A methionine one step from the C-terminus marks this site on Fis, the DNA-binding protein of Buchnera aphidicola subsp. Schizaphis graminum. An antibody Fv is modelled against that tail and the neighboring helices. All structures and binding effects here are predictions, not experimental results.

Fis sequence: MSEESMDTGFLVINTKDKQDKTVKKPLRILIKKSLENYFLHLDKSQCVSNLYQLVLSELEQPLLDIIMQHTRGNQTRAASIMGINRSTLRKKLKRYGMN

Starting Fv: VH: QVQLVQSGAEVKKPGASVKVSCKASGYTSTDVYMHWVRQAPGQGLEWMGYIYIGDGDTKYAQNFQDRVTMTRDTSISTAYMELSRLRSDDTAVYYCARNGEGSTPGVGMFYWGQGTTVTVSS VL: DIVMSQSPSSLSASVGDRVTITCKSSQSNPYGLFSSKRLAWYQQKPGKSPKLLIYWVDLRASGVPDRFSGSGSGTDFTLTISSLQPEDFATYYCQQGSETSTFGQGTKLEIK

Numbering is sequential along each chain. Antibody residues are marked heavy-chain or light-chain, and unmarked ones belong to Fis.

We begin in CDR-L1 with asparagine in place of light-chain Ser35, which has no lasting contact with Fis. Predicted binding is stronger, and this becomes the current lead. The asparagine hydrogen-bonds to the backbone of Fis Gly97, probably because its amide reaches farther than the hydroxyl, although a few other contacts with the tail lapse.

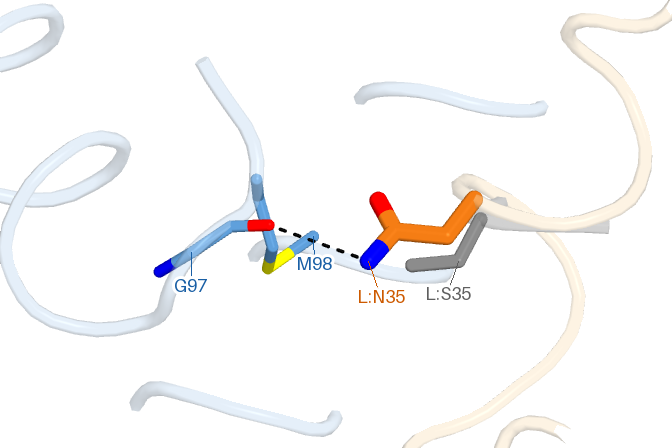
Asparagine (orange) in place of light-chain Ser35 (gray), with Fis Gly97 and Met98 (blue). Only one of the repeated predictions is pictured each time, with dashes for its possible hydrogen bonds; the discussion ignores those that don't recur across predictions.

Next comes phenylalanine in place of heavy-chain Tyr52, which lies against Arg90. Predicted binding hardly changes, so tyrosine stays. The new ring also rests on Arg90, suggesting the hydroxyl adds little.

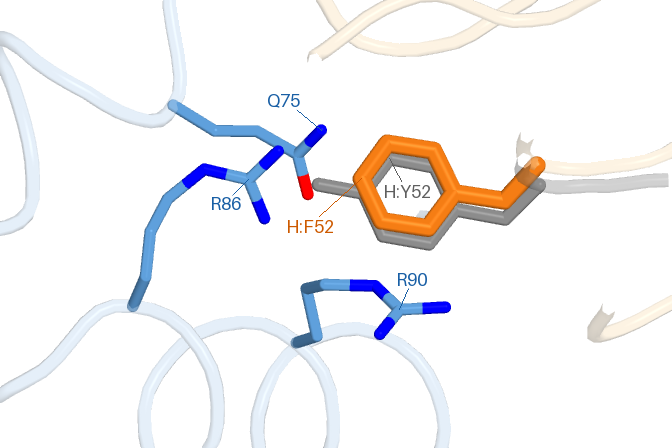
Phenylalanine in place of heavy-chain Tyr52, with Fis Gln75, Arg86 and Arg90.

Round three puts glutamate in place of light-chain Trp56, the CDR-L2 residue covering Gln69 and Arg72. This is computed to be highly unfavorable and is dropped. The complex can no longer be placed reliably. An acid might have paired with the arginine, but the broad indole surface apparently matters more.

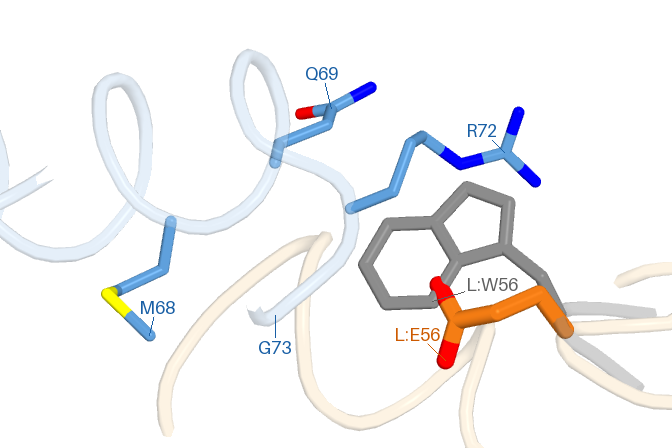
Glutamate in place of light-chain Trp56, with Fis Gln69 and Arg72.

In CDR-H3, glutamate goes in place of heavy-chain Ser103, which only grazes Gly73, Asn74 and Gln75. The computed effect is neutral, and serine remains. Glutamate skims the same residues, seemingly finding no partner for its charge.

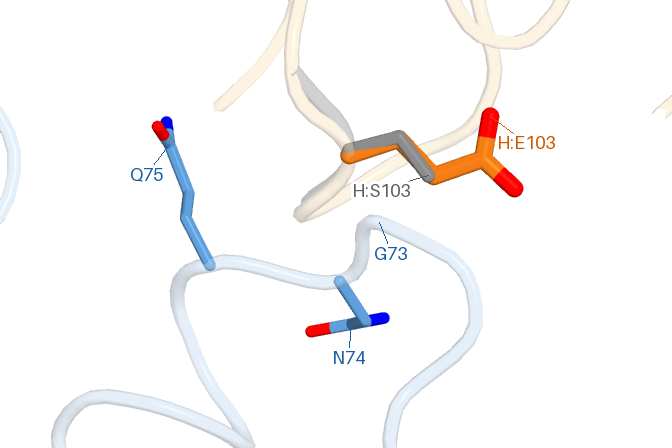
Glutamate in place of heavy-chain Ser103, with Fis Gly73, Asn74 and Gln75.

Round five tries tyrosine in place of light-chain Phe34, whose backbone bonds to Asp65 while its ring sits among Asp65, Met68, Gly73 and Met98. Predicted binding is stronger, and the substitution is kept. The ring gives up Gly73 but holds the rest, and a new hydrogen bond to the Met98 backbone may explain the gain.

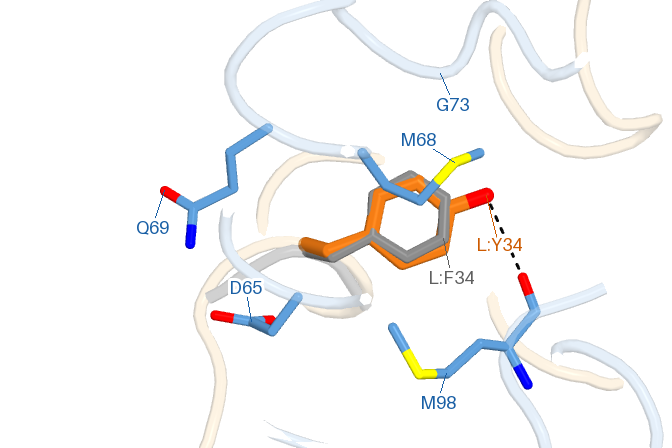
Tyrosine in place of light-chain Phe34, with Fis Asp65, Met68 and Met98.

Nearby, serine goes in place of light-chain Gly32, which just brushes Asp65. Predicted binding is about the same, so the current lead stands. Serine does hydrogen-bond to Asp65, but that may merely replace a bond to water.

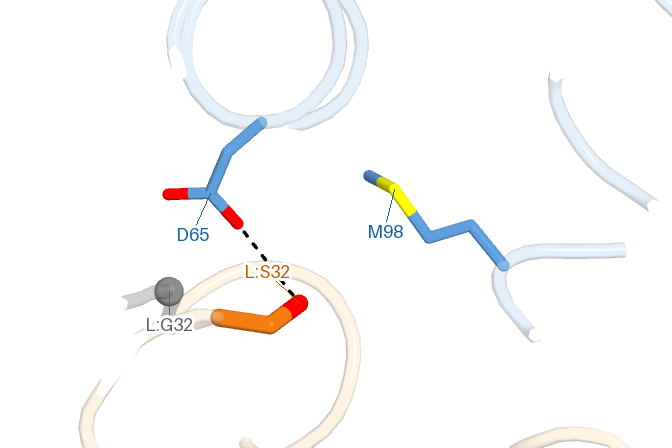
Serine in place of light-chain Gly32, with Fis Asp65 and Met98.

Round seven puts tryptophan in place of light-chain Tyr34, which contacts Asp65, Met68 and Met98. Predicted binding is much weaker, and tyrosine stays. Tryptophan keeps those partners and adds Gly73, yet hydrogen bonds disappear between light-chain Asn35 and Fis Gly97, and between heavy-chain Gly102 and Thr76. The larger ring plausibly disturbs the surrounding fit.

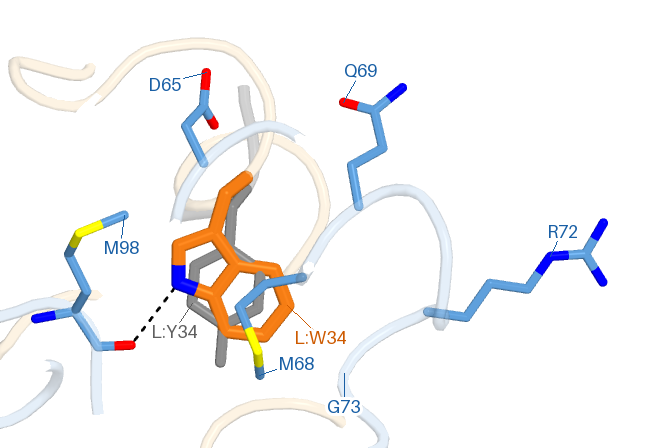
Tryptophan in place of light-chain Tyr34, with Fis Asp65, Met68, Gly73 and Met98.

In CDR-L3 we have glutamine in place of light-chain Gly97, which scarcely meets Asn99. The substitution is computed to be neutral and is not kept. Glutamine makes equally little contact, so its extra length seems to go unused.

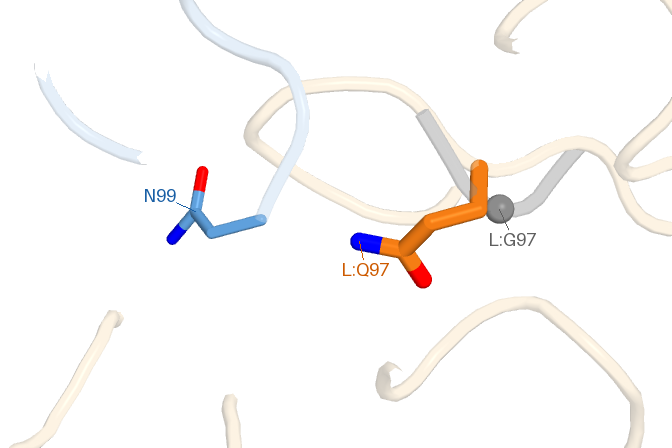
Glutamine in place of light-chain Gly97, with Fis Asn99.

Then comes serine in place of light-chain Leu33, which leans on Gln69 and bonds through its backbone to Asp65. Predicted binding holds level, and leucine remains. Serine preserves the backbone bond and hydrogen-bonds to Gln69, apparently an even trade for the packing.

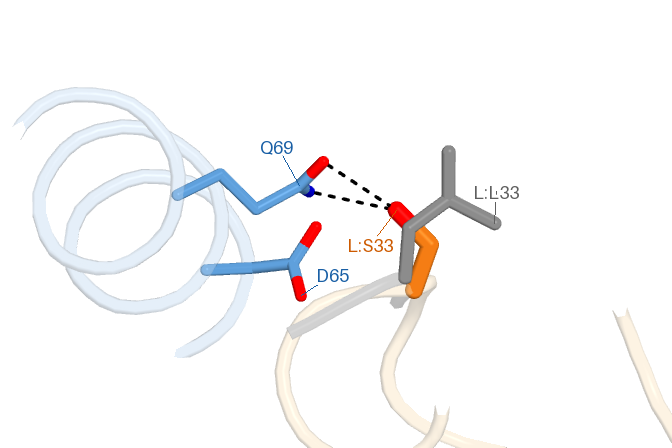
Serine in place of light-chain Leu33, with Fis Asp65 and Gln69.

Round ten tries leucine in place of heavy-chain Ser103, still at the fringe of Gly73, Asn74 and Gln75. This is computed to be slightly favorable and joins the current lead. Leucine settles against Asn74, probably burying a little surface that neither serine nor glutamate covers.

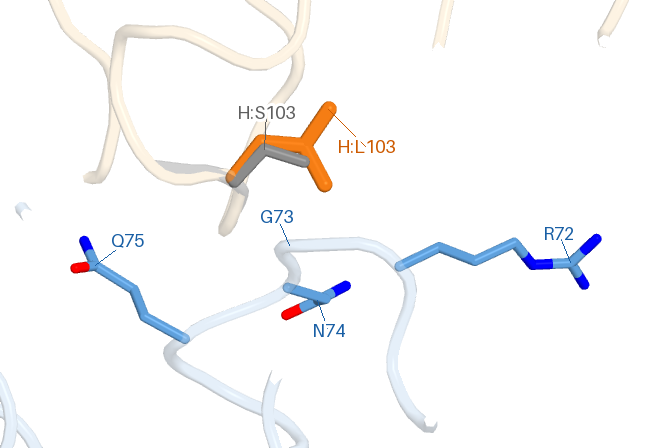
Leucine in place of heavy-chain Ser103, with Fis Arg72 through Gln75.

Next, phenylalanine returns in place of light-chain Tyr34, which nestles against Asp65, Met68 and Met98 and bonds to the Met98 backbone. Predicted binding is slightly weaker, so tyrosine is retained. The ring regains Gly73 but loses that bond, consistent with a modest contribution from the hydroxyl.

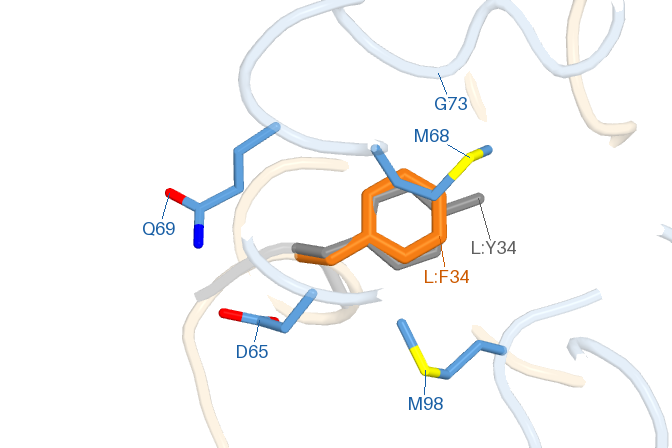
Phenylalanine in place of light-chain Tyr34, with Fis Met68, Gly73 and Met98.

Round twelve puts tyrosine in place of light-chain Glu99, which rests on Fis Gly97. There is little change in predicted binding, and glutamate stays. Tyrosine makes the same contact, which suggests the charge is unimportant.

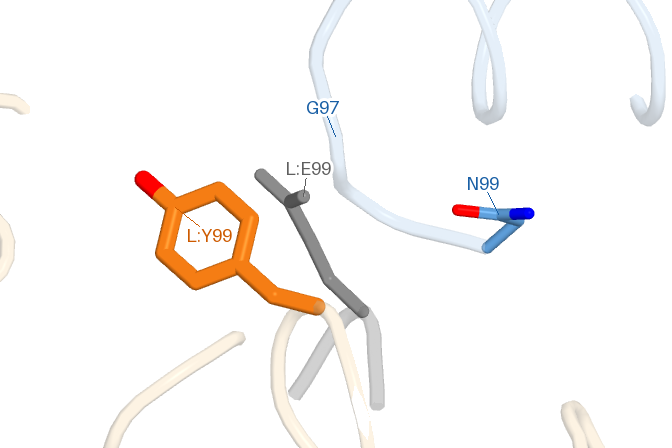
Tyrosine in place of light-chain Glu99, with Fis Gly97 and Asn99.

Back in CDR-L1, phenylalanine goes in place of light-chain Gly32, with its glancing approach to Asp65. The substitution is computed to be favorable and is carried forward. The ring lies across Gln61, Pro62 and Asp65. Covering this stretch of helix likely supplies what serine's lone hydrogen bond could not.

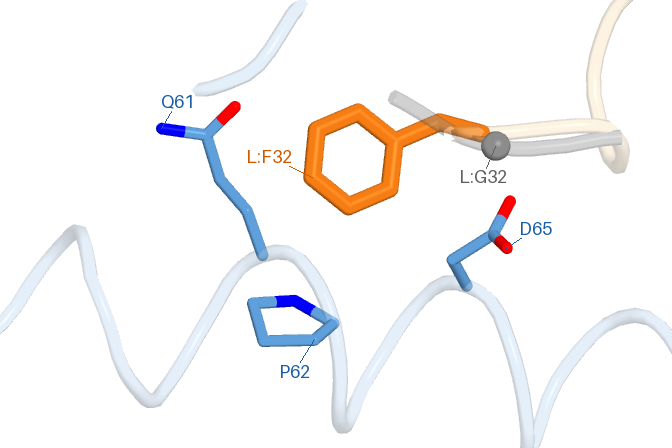
Phenylalanine in place of light-chain Gly32, with Fis Gln61, Pro62 and Asp65.

On this background, phenylalanine is again tried in place of light-chain Tyr34, which still engages Asp65, Met68 and Met98. Predicted binding is essentially unchanged, and the current lead keeps tyrosine. Phenylalanine touches both methionines but loses the Met98 hydrogen bond and its packing against Asp65, while several heavy-chain contacts rearrange. The hydroxyl's value appears to depend on context.

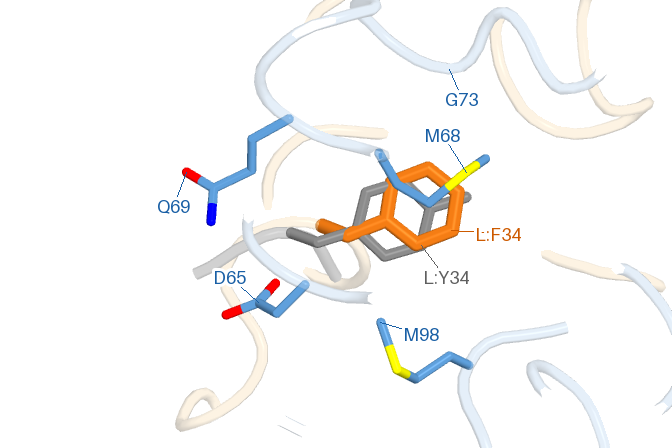
Phenylalanine in place of light-chain Tyr34, with Fis Asp65, Met68 and Met98.

Round fifteen brings glutamine in place of light-chain Leu59, which lies along Arg72. It is computed to be neutral, so leucine stays. Glutamine meets Arg72 too, implying that this contact need not be strictly hydrophobic.

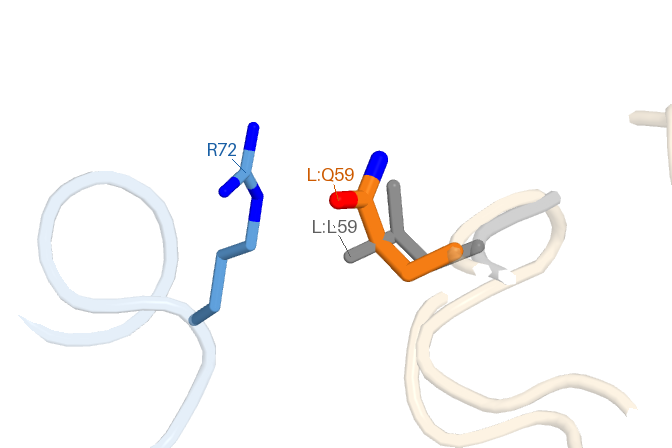
Glutamine in place of light-chain Leu59, with Fis Arg72.

Now glycine goes in place of light-chain Asn35, the hydrogen-bond partner of the Fis Gly97 backbone. Predicted binding is weaker, and asparagine is retained. Glycine, like the original serine, has no stable hold on Fis, which supports a role for the amide's bond. Added loop flexibility may also cost something.

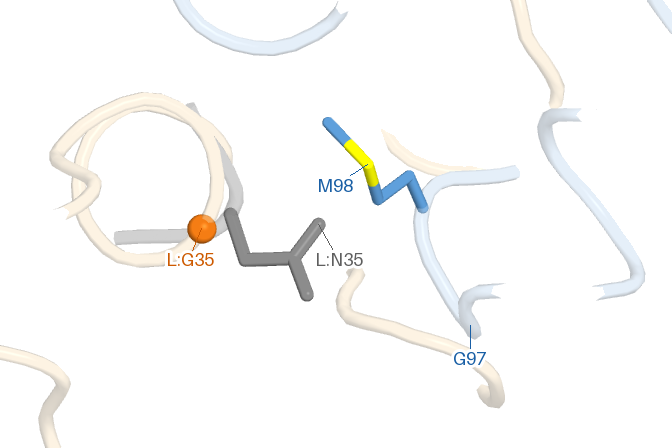
Glycine in place of light-chain Asn35, with Fis Gly97 and Met98.

Round seventeen puts proline in place of light-chain Trp56, which by now spans Gln69, Arg72 and Gly73. With predicted binding far weaker, the substitution is discarded. Proline makes no persistent contact. As with glutamate, losing the indole is the likely cause, though proline could also distort the loop.

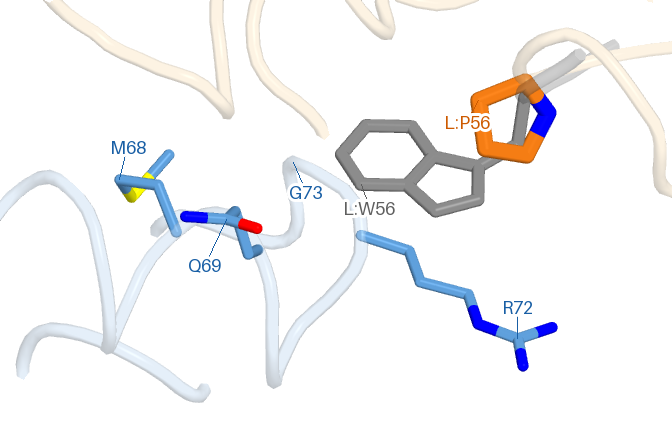
Proline in place of light-chain Trp56, with Fis Gln69, Arg72 and Gly73.

Then we have valine in place of heavy-chain Leu103, which sits against Asn74. This is computed to be slightly unfavorable, and leucine remains. Valine only skirts Arg72 through Gln75, presumably being too short to maintain the packing.

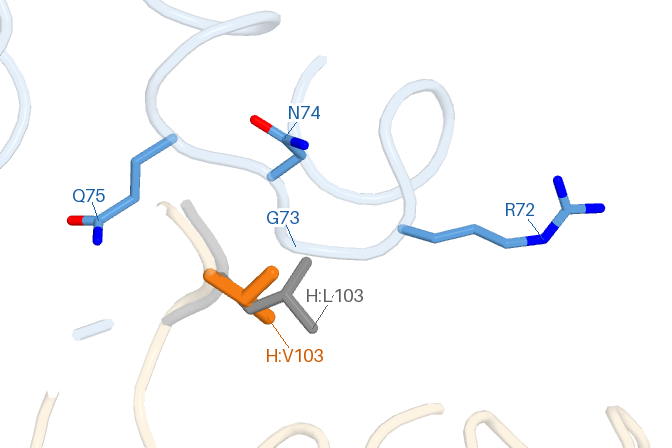
Valine in place of heavy-chain Leu103, with Fis Arg72 through Gln75.

Round nineteen tries serine in place of light-chain Glu99, still against Fis Gly97. Predicted binding is much the same, leaving the current lead intact. Serine hardly reaches Fis Gly97 or Asn99, so the original contact probably contributes little.

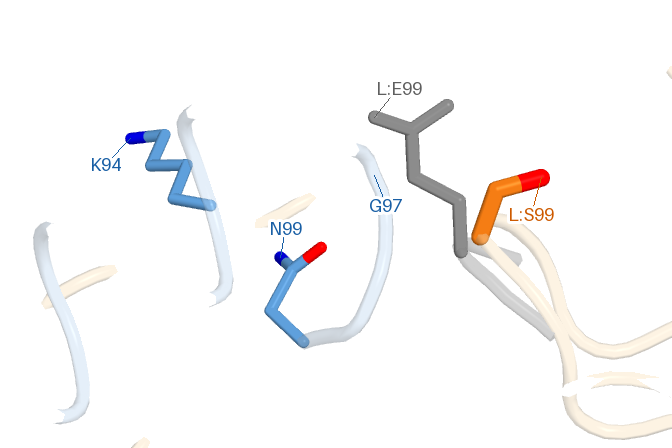
Serine in place of light-chain Glu99, with Fis Lys94, Gly97 and Asn99.

The best design is the one from round thirteen, carrying light-chain Phe32, Tyr34 and Asn35 together with heavy-chain Leu103. Its predicted binding is far stronger than that of the starting Fv, with moderate confidence in the modelled interface.

Final Fv: VH: QVQLVQSGAEVKKPGASVKVSCKASGYTSTDVYMHWVRQAPGQGLEWMGYIYIGDGDTKYAQNFQDRVTMTRDTSISTAYMELSRLRSDDTAVYYCARNGEGLTPGVGMFYWGQGTTVTVSS VL: DIVMSQSPSSLSASVGDRVTITCKSSQSNPYFLYNSKRLAWYQQKPGKSPKLLIYWVDLRASGVPDRFSGSGSGTDFTLTISSLQPEDFATYYCQQGSETSTFGQGTKLEIK

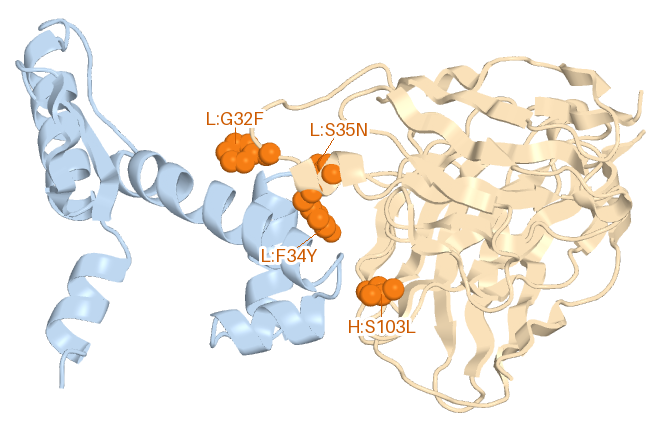
The final complex, with Fis pale blue, the Fv pale orange and the substituted side chains as orange spheres.

What the predictions favor, then, is aromatic cover along the Fis helix from Gln61 toward Arg72, plus hydrogen bonds to the backbone of the tail. That means light-chain Trp56 over Gln69, Arg72 and Gly73, and light-chain Phe32 over Gln61, Pro62 and Asp65. Light-chain position 34 suits a single ring against Met68 and Met98, with tyrosine matching or bettering phenylalanine, while light-chain Asn35 offers an amide to Fis Gly97. Heavy-chain position 103 gains a little from a nonpolar side chain long enough to reach Asn74.

The modelled interface also includes salt bridges from heavy-chain aspartates to Arg86 and Arg90, and CDR-H3 backbone bonds to Gly73, Gln75 and Thr76, though no round tests these directly. Light-chain positions 33, 59, 97 and 99 and heavy-chain position 52 tolerate the alternatives tried without benefit. The predictions argue most strongly against glutamate or proline in place of light-chain Trp56 and against tryptophan at light-chain position 34, and they also disfavor stripping the side chain from light-chain Asn35.